# Reading a polar, acidic patch on TfoX, one nanobody mutation at a time

The target is the competence protein TfoX from Bacilli, or possibly one domain of it, and the binder is a nanobody, a single antibody domain that makes contact mainly through three loops, CDR1, CDR2 and CDR3. The site poses a mixed chemical problem. Its helices present many polar and acidic side chains, among them Gln29, Ser30, Glu57, Gln61, Gln72 and Glu75, with small greasy islands such as Ile60 and Leu76 in between. Nearby loops add Met1, Lys7 and Asp62. A binder here has to bury some hydrophobic surface while still offering hydrogen bonds and suitable charges to everything around it.

No one has tested these proteins at the bench: every structure and every effect described here is the output of a prediction model.

Target sequence: MKISDMKNLGAINEEKLNSVGIKSAEELQSIGTEKAYLLVKDLVDDEACLHFLYALEGAIQDIPKKDLTDQQRTELRKLYQRAK

Starting nanobody sequence: QVQLQESGGGTVQPGGSLKLSCSAAPESTISTYYMGWFRQAPGQEREFVAGISTTGRLAYYADSVKGRFTISRDNAMNAVYLQMNSVKAEDTAVYYCAAAVLALGVPSPEAYDYWGQGTQVTVSS

Computed backbone of the complex, before any changes:
Amino acid sequence: MKISDMKNLGAINEEKLNSVGIKSAEELQSIGTEKAYLLVKDLVDDEACLHFLYALEGAIQDIPKKDLTDQQRTELRKLYQRAK
Amino acid sequence: QVQLQESGGGTVQPGGSLKLSCSAAPESTISTYYMGWFRQAPGQEREFVAGISTTGRLAYYADSVKGRFTISRDNAMNAVYLQMNSVKAEDTAVYYCAAAVLALGVPSPEAYDYWGQGTQVTVSS
């Protein structure tokens, strides 16, 4: 399954993830939200934002990022702050 | 807090089938969690088996079970299942259900927040 077939992730996000070696939904599930975010932030886009974290998590969970729970959003904000 | 309970374990012959279930109490809805199955044989580390997204549409399998096991979920029943087909002696283990708030690394036990008590599966001739 291609990255761009997942929810929240389009061709631009697919290109970024592919450039760091994450080429499928299976690979994204394996590496997980935190490591995928950090790879893109460190190697492709130093300005990667909290909404990209929401998009990644929602993609793996198979939900629109707007449907993330308050608990999930709170934990993702903590991850974002730790990553600067 | 989520309390998970596995069931359906037992003895099965090689080549046979078995279906495991994992459920939580109604006040502990699991429909918003990424769900996984892990297993542990005596003297071994806990090993990832399969994972499934909140909607049940995206599944991920360990190579050792791909094509033989199927993970599924029924959010209305607040349950997750593992259909085990074509079982082998190496599948003998205690099987654990686990739930994660965030999908931080699907095969990594450290990424899961809540765990069941486990159910024994024994494959013997």
């Amino acid at each position: 399954m291609k990255i761009s077939d997942m929810k929240n992730l389009g061709a631009i996000n697919e290109e970024k993830l592919n450039s760091v070696g994450i080429k499928s939904a299976e690979e994204l599930q394996s590496i997980g939200t935190e490591k995928a975010y950090l790879l893109v932030k460190d190697l492709v886009d130093d300005e990667a934002c909290l909404h990209f974290l929401y998009a990644l998590e929602g993609a793996i969970q198979d939900i629109p990022k707007k449907d993330l729970t308050d608990q999930q959003r709170t934990e993702l904000r903590k991850l974002y702050q730790r990553a600067k | 807090q989520v309390q998970l309970q596995e069931s359906g374990g037992g003895t099965v012959q090689p080549g046979g089938s078995l279906k495991l279930s994992c459920s939580a109490a109604p006040e502990s809805t699991i429909s918003t969690y990424y769900m996984g199955w892990f297993r542990q044989a005596p003297g071994q580390e806990r090993e990832f088996v399969a994972g499934i997204s909140t909607t049940g549409r995206l599944a991920y399998y360990a190579d050792s079970v791909k094509g033989r096991f199927t993970i599924s979920r029924d959010n209305a029943m607040n349950a997750v299942y593992l259909q085990m087909n074509s079982v082998k002696a190496e599948d003998t283990a205690v099987y654990y259900c686990a739930a994660a708030v965030l999908a931080l690394g699907v095969p990594s036990p450290e990424a899961y927040d809540y765990w069941g008590q486990g159910t024994q599966v024994t494959v013997s001739s």

Residues are numbered straight along each chain as shown, not by an antibody numbering scheme. In the starting model, CDR1 and CDR2 sit around target Gln61 and Asp62, with binder Arg57 forming a salt bridge to Asp62. CDR3 reaches across to target Glu57, Gln72 and Leu76 at one end and Gln29 and Ser30 at the other. Each variant below is compared with the running best, which changes only when a variant replaces it.

1. The first variant carries Y34D, in CDR1. It is a far poorer predicted binder than the starting design, which remains the running best. Tyr34 hydrogen-bonds to target Gln29, lies against target Ile60 and Gln61, and makes a backbone hydrogen bond to Gln61. With Asp34 the model finds no placement it trusts, so there are no new contacts to read. A likely reason is that Asp is small and charged, and cannot replace the broad aromatic surface that Tyr lays over Ile60.

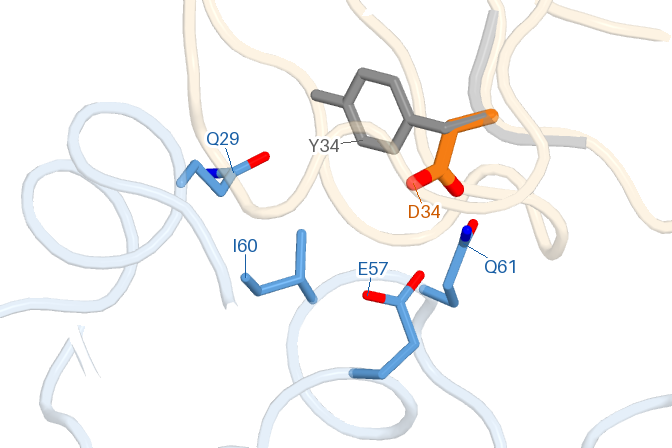
Close-up of Y34D laid onto the earlier design's pose, with the old side chain in gray, the new one in orange and target residues Gln29, Glu57, Ile60 and Gln61 in blue. Throughout, dashed lines are the polar contacts of just the one model drawn; some don't hold up in repeat predictions, and the text doesn't count them.

2. Next comes Y60S, in CDR2. Predicted binding is weaker, and the mutation is not kept. Tyr60 touches target Glu26, Gln29 and Ser30, and hydrogen-bonds to Ser30. Ser60 keeps only a marginal contact with Gln29. Ser is polar too, but it is much smaller than Tyr, so the loss probably reflects missing reach and surface.

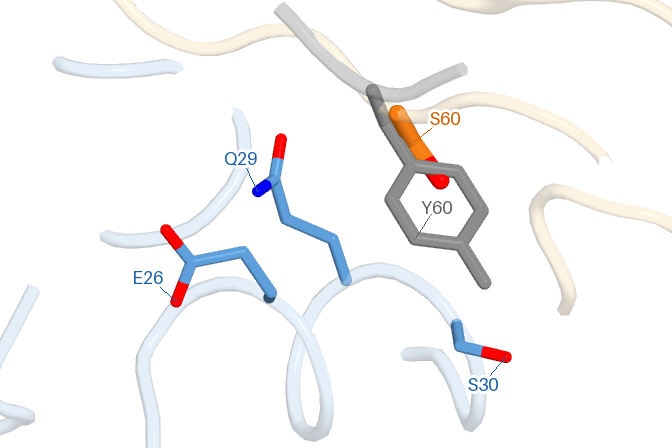
Close-up of Y60S with target residues Glu26, Gln29 and Ser30.

3. This variant has T32Y, in CDR1. It is predicted to be tolerated, performing about the same as the running best, and it is not carried forward. Thr32 rests against target Thr69. Tyr32 does too, and the backbone there gains a hydrogen bond to target Gln72, while neighboring Tyr34 loses its packing on target Gln61. One contact gained and another lost may roughly cancel, which would fit the flat result.

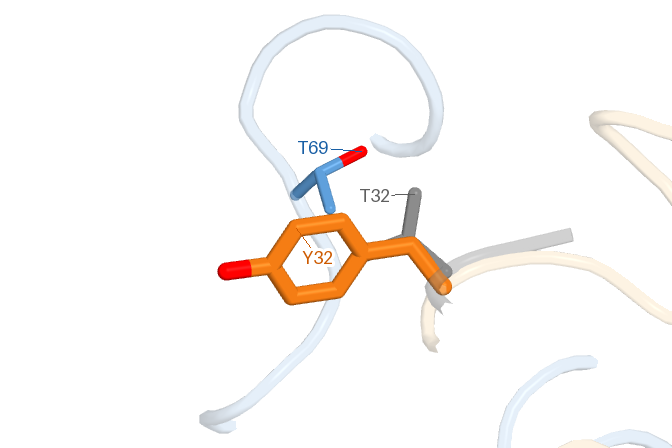
Close-up of T32Y with target residue Thr69.

4. Two mutations arrive together: Y33H in CDR1 and V101L in CDR3. The pair outperforms the running best in silico and replaces it. Yet the contacts hardly move. Residue 33 has only a marginal touch on target Gln61 before and after, losing a similar one on Gln71. Residue 101 keeps its packing on target Gln71 and Gln72 and its backbone hydrogen bonds to Gln61 and Gln72. The contacts do not explain the gain, nor do they show which mutation matters.

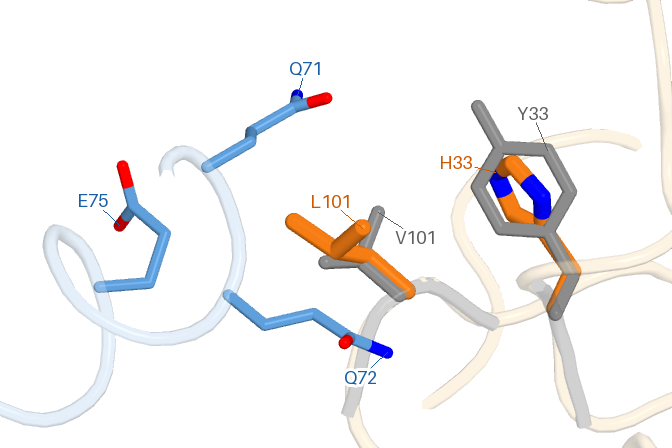
Close-up of V101L and Y33H with target residues Gln71, Gln72 and Glu75.

5. Here L58Y in CDR2 is paired with G105Y in CDR3. The double variant is a poorer predicted binder, so the running best stands. Tyr58 still covers target Met1 and Asp62 and adds Met6 and Gln29, while Tyr105 packs on target Ile31. Binder Leu104 also gains contacts with target Thr33 and Glu34. Against that, Tyr34 loses its packing on target Ile60, and Tyr60 loses its contact with Gln29 and its hydrogen bond to Ser30. Two bulky side chains may have displaced better-placed neighbors, though the pair cannot show which is responsible.

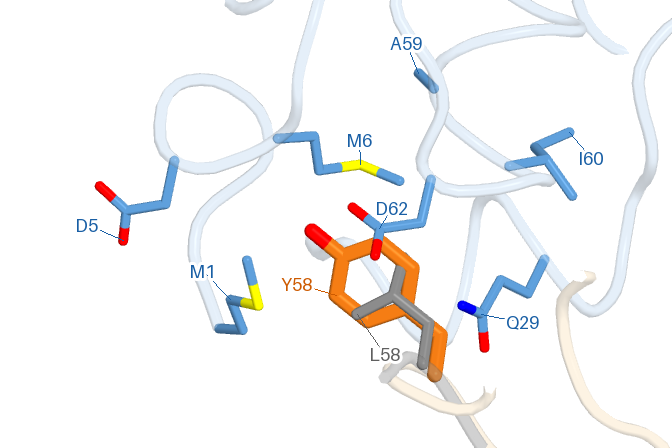
Close-up of L58Y with target residues Met1, Asp5, Met6, Gln29, Ala59, Ile60 and Asp62.

6. Two CDR2 mutations follow, T54S and Y60H. Together they make no clear difference to predicted binding, and neither is adopted. Ser54 keeps a side-chain hydrogen bond to the backbone of target Gln61 and one backbone hydrogen bond, but loses packing there. His60 still packs on target Gln29 and Ser30, without Tyr60's hydrogen bond to Ser30. In CDR3, Leu104 gains contacts with target Thr33 and Glu34 while Val106 loses its backbone pairing with Gln29. His is an aromatic ring that can fill part of Tyr's space, which may be why this pair holds up.

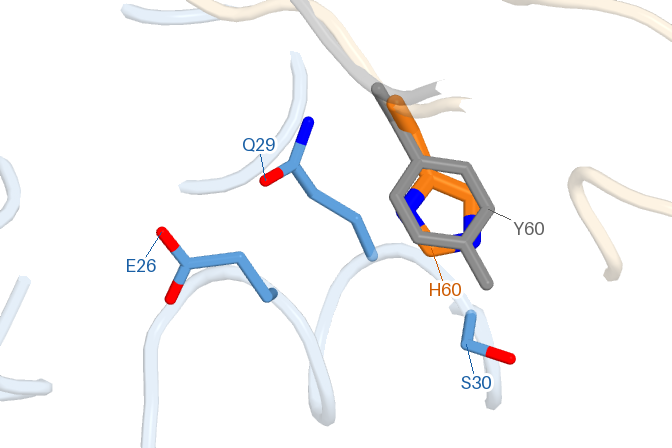
Close-up of Y60H with target residues Glu26, Gln29 and Ser30.

7. The next variant joins T55I in CDR2 to L102Y in CDR3. It is far less likely to bind, by the model, and is dropped. In the running best, Thr55 hydrogen-bonds to target Asp62, and Leu102 sits among target Glu57, Gln72, Glu75 and Leu76. No trustworthy placement emerges for the variant. Ile cannot make Thr's side-chain hydrogen bond, and Tyr is larger than Leu, so either change could plausibly hurt; the pair does not separate them.

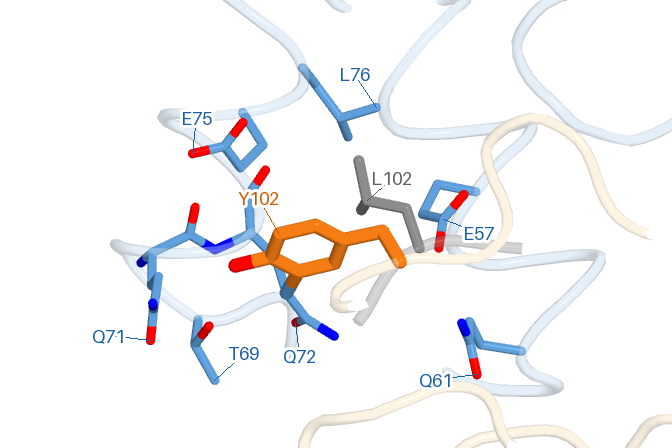
Close-up of L102Y with target residues Glu57, Gln61, Thr69, Gln71, Gln72, Glu75 and Leu76.

8. A single mutation, A103P, falls in the middle of CDR3. It is predicted to be severely damaging, and the running best is unchanged. Ala103 pairs backbone to backbone with target Thr33, makes a backbone hydrogen bond to Glu57 and packs on Ile60. Pro103 only grazes this area, and Thr32 and Tyr34 in CDR1 lose contacts as well. Proline has no backbone N-H to offer and restricts the chain, which likely disrupts a stretch that depends on backbone hydrogen bonds.

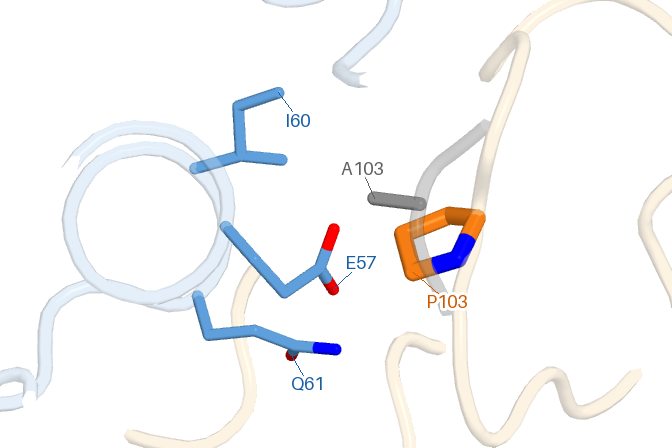
Close-up of A103P with target residues Glu57, Ile60 and Gln61.

9. T32S in CDR1 is combined with L102S in CDR3. This variant greatly underperforms the running best in silico and is not kept. Thr32 was resting on target Thr69, with a backbone hydrogen bond to Gln72, and Leu102 was packed around target Leu76. The model has no confident arrangement to offer in their place. Thr to Ser is a modest change, whereas Leu to Ser removes most of a greasy side chain, so the second looks the likelier culprit, though that is not isolated.

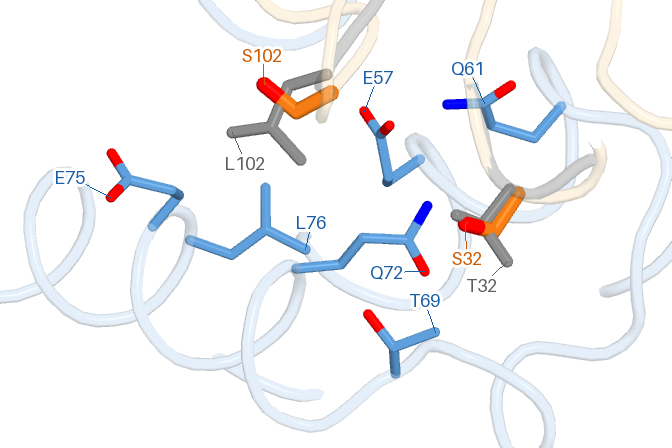
Close-up of L102S and T32S with target residues Glu57, Gln61, Thr69, Gln72, Glu75 and Leu76.

10. Now A59Q in CDR2 is paired with L102K in CDR3. The result is a much poorer predicted binder, and the running best holds. Ala59 had only a marginal touch on target Gln29. Leu102 had far more to lose, with contacts to Glu57, Gln72, Glu75 and Leu76. A Lys near two acidic residues might sound attractive, but the predicted pose is again unreliable. Perhaps the charge does not repay the loss of a hydrophobic side chain beside Leu76, although A59Q may contribute.

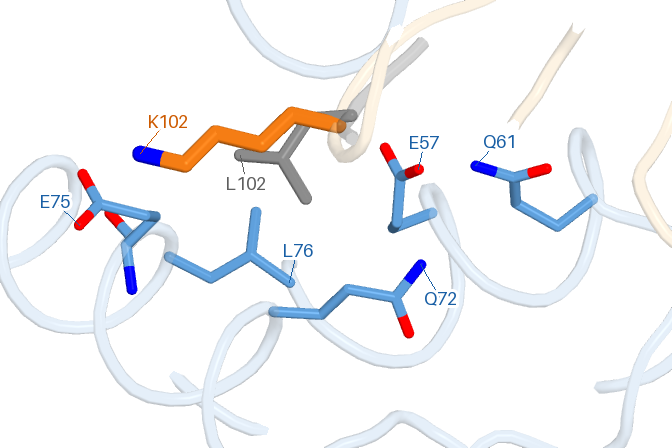
Close-up of L102K laid onto the earlier design's pose, with target residues Glu57, Gln61, Gln72, Glu75 and Leu76.

11. T55R in CDR2 and L102Q in CDR3 are tried together. Predicted binding is far weaker, and both are discarded. Thr55's hydrogen bond to target Asp62 and Leu102's packing can no longer be traced, because the model does not commit to a pose. Arg could in principle attract Asp62, and Gln is polar like much of the surface, but neither promise is realized. Gln lacks Leu's greasy character, a plausible part of the problem.

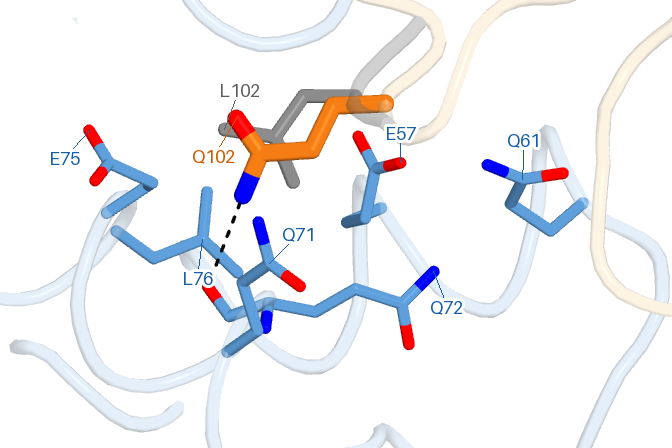
Close-up of L102Q with target residues Glu57, Gln61, Gln71, Gln72, Glu75 and Leu76.

12. One mutation, P107D, sits near the end of the CDR3 contact region. It is predicted to be advantageous and becomes part of the running best. Pro107 simply packs on target Ser30; Asp107 keeps that contact and adds a hydrogen bond to the same residue. The gain comes despite losses elsewhere, as Tyr60 gives up its own hydrogen bond to Ser30 and its packing on Gln29, and Tyr34 its packing on Gln61. A polar side chain that can answer Ser30 is the likely benefit.

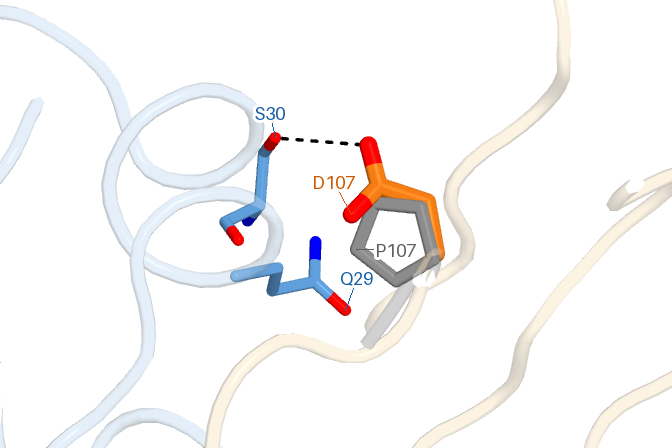
Close-up of P107D with target residues Gln29 and Ser30.

13. Two CDR2 mutations come next, T54A and A59T. The pair is a better predicted binder, and both are carried forward. Ala54 gives up Thr's side-chain hydrogen bond to the backbone of target Gln61, but its own backbone still hydrogen-bonds there and it still packs on Gln61. Thr59 gains a backbone hydrogen bond to target Gln29, and Leu58 now reaches Ile60, while Leu101 loses a backbone hydrogen bond to Gln61. The new contacts around residues 58 and 59 may outweigh the losses, but the two mutations are not separated.

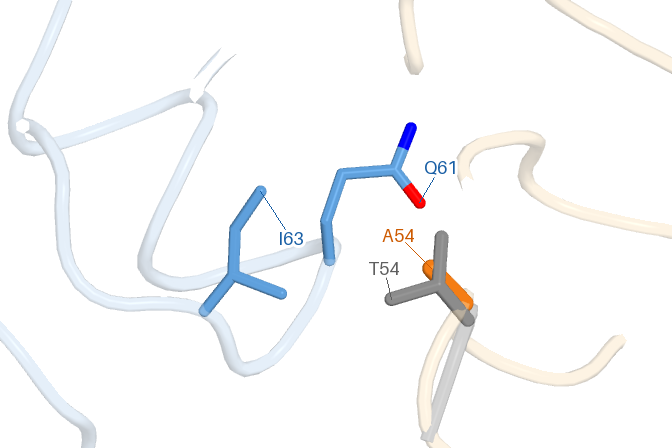
Close-up of T54A with target residues Gln61 and Ile63.

14. This variant combines A54H in CDR2 with V106Y in CDR3. It is far less likely to bind, by the model, and the running best remains. His54 loses the backbone hydrogen bonds and packing at target Gln61 and lies on Ile63 instead. Tyr106 touches target Gln29 and Ser30 but loses Val106's backbone pairing with Gln29. Tyr34 also loses its contacts with Gln29 and Ile60, although Tyr60 picks up Gln29. Two larger side chains probably push the loops out of register, with the blame unassigned.

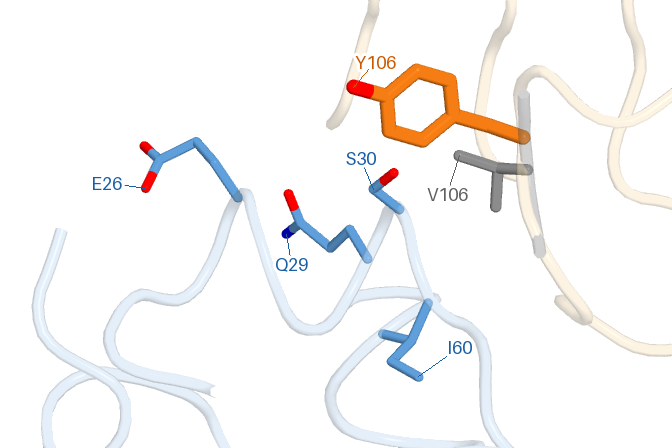
Close-up of V106Y with target residues Glu26, Gln29, Ser30 and Ile60.

15. S28R in CDR1 is tested with L101V in CDR3, which restores the starting residue at 101. Predicted binding is essentially level, and neither mutation is adopted. Residue 28 has no steady contact with the target in either form. Val101 and Leu101 make the same contacts: packing on target Gln71 and Gln72, plus a backbone hydrogen bond to Gln72. Both are hydrophobic and similar in size, which fits the small effect.

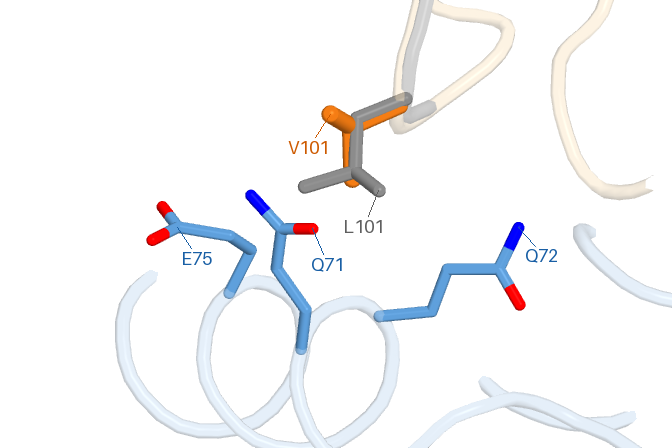
Close-up of L101V with target residues Gln71, Gln72 and Glu75.

16. L58V, alone in CDR2, trims one hydrophobic side chain to a shorter one. It is predicted to be highly damaging, and the running best keeps Leu58. Leu58 covers target Met1, Ile60 and Asp62; Val58 retains only Asp62. Val is still greasy, so the probable shortfall is size: it no longer reaches the two hydrophobic partners.

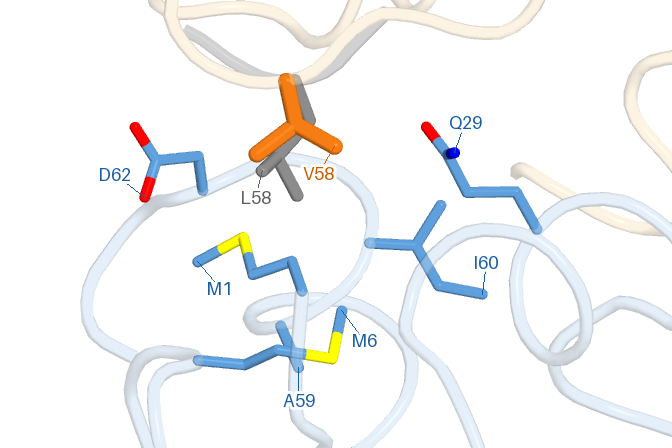
Close-up of L58V with target residues Met1, Met6, Gln29, Ala59, Ile60 and Asp62.

17. Finally, T55N in CDR2 is joined to D107L in CDR3. The pair is a poorer predicted binder and is left out. Asn55 is not short of contacts: it packs on target Asp62, hydrogen-bonds to that residue's backbone, and pairs backbone to backbone with Gln61. Leu107 still packs on target Ser30 but loses Asp107's hydrogen bond. Losing that polar contact is a reasonable explanation, though T55N could also play a part.

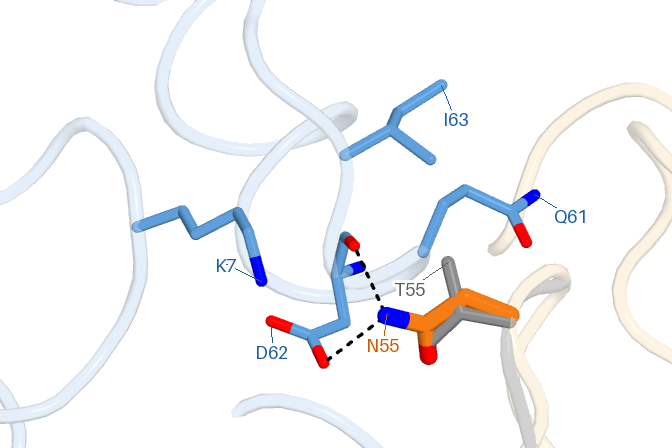
Close-up of T55N with target residues Lys7, Gln61, Asp62 and Ile63.

The overall best is therefore the design reached with T54A and A59T, which also carries Y33H, V101L and P107D. The model ranks it far ahead of the starting nanobody and is confident in its interface.

Final nanobody sequence: QVQLQESGGGTVQPGGSLKLSCSAAPESTISTHYMGWFRQAPGQEREFVAGISATGRLTYYADSVKGRFTISRDNAMNAVYLQMNSVKAEDTAVYYCAAALLALGVDSPEAYDYWGQGTQVTVSS

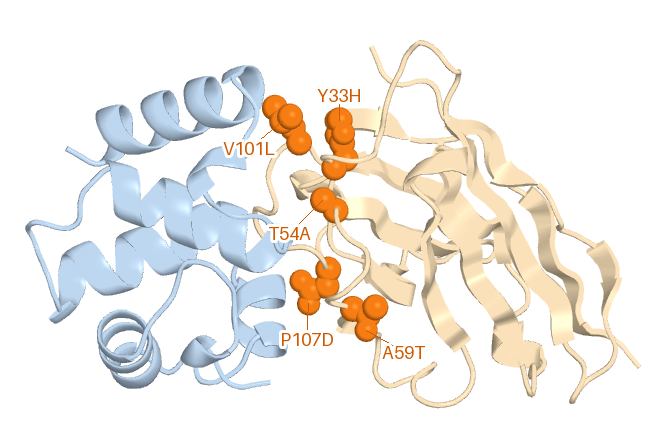
The whole final complex, with the target in pale blue, the binder in pale orange and the side chains that differ from the start shown as orange spheres.

What does this target want from a binder? The predictions favor a few well-fitted hydrophobic and aromatic side chains set within a frame of hydrogen bonds. At position 34, they favor Tyr, which covers target Ile60 and hydrogen-bonds to Gln29; a small acidic residue there is strongly disfavored. At 58, they favor Leu, long enough to reach Met1 and Ile60. Val falls well short, and Tyr does poorly in a pair.

Position 102 appears to want Leu beside target Leu76. Tyr, Ser, Lys and Gln all coincide with far weaker predicted binding, but each came with another mutation, so the case is strong rather than proven. Position 60 seems to want an aromatic ring: Ser is worse, while His is tolerated alongside T54S.

Polar contacts matter at the edges. Asp107 suits target Ser30 better than Pro does in the model, and Leu there fares worse in a pair. Thr55 hydrogen-bonds to target Asp62, and none of its paired replacements helps. Arg57 forms a salt bridge with Asp62 throughout, but was never varied, so its importance remains an inference.

Some positions work mainly through the backbone. Residue 103 should keep its hydrogen bonds to target Thr33 and Glu57, which argues against proline. Residue 54 does well small, as Ala, while His fails in a pair. Position 101 accepts Val or Leu, and position 32 accepts Thr or Tyr. The habits to avoid, on these predictions, are shortening the key hydrophobic side chains, swapping them for polar or charged ones, and crowding the loops with bulk that costs established contacts.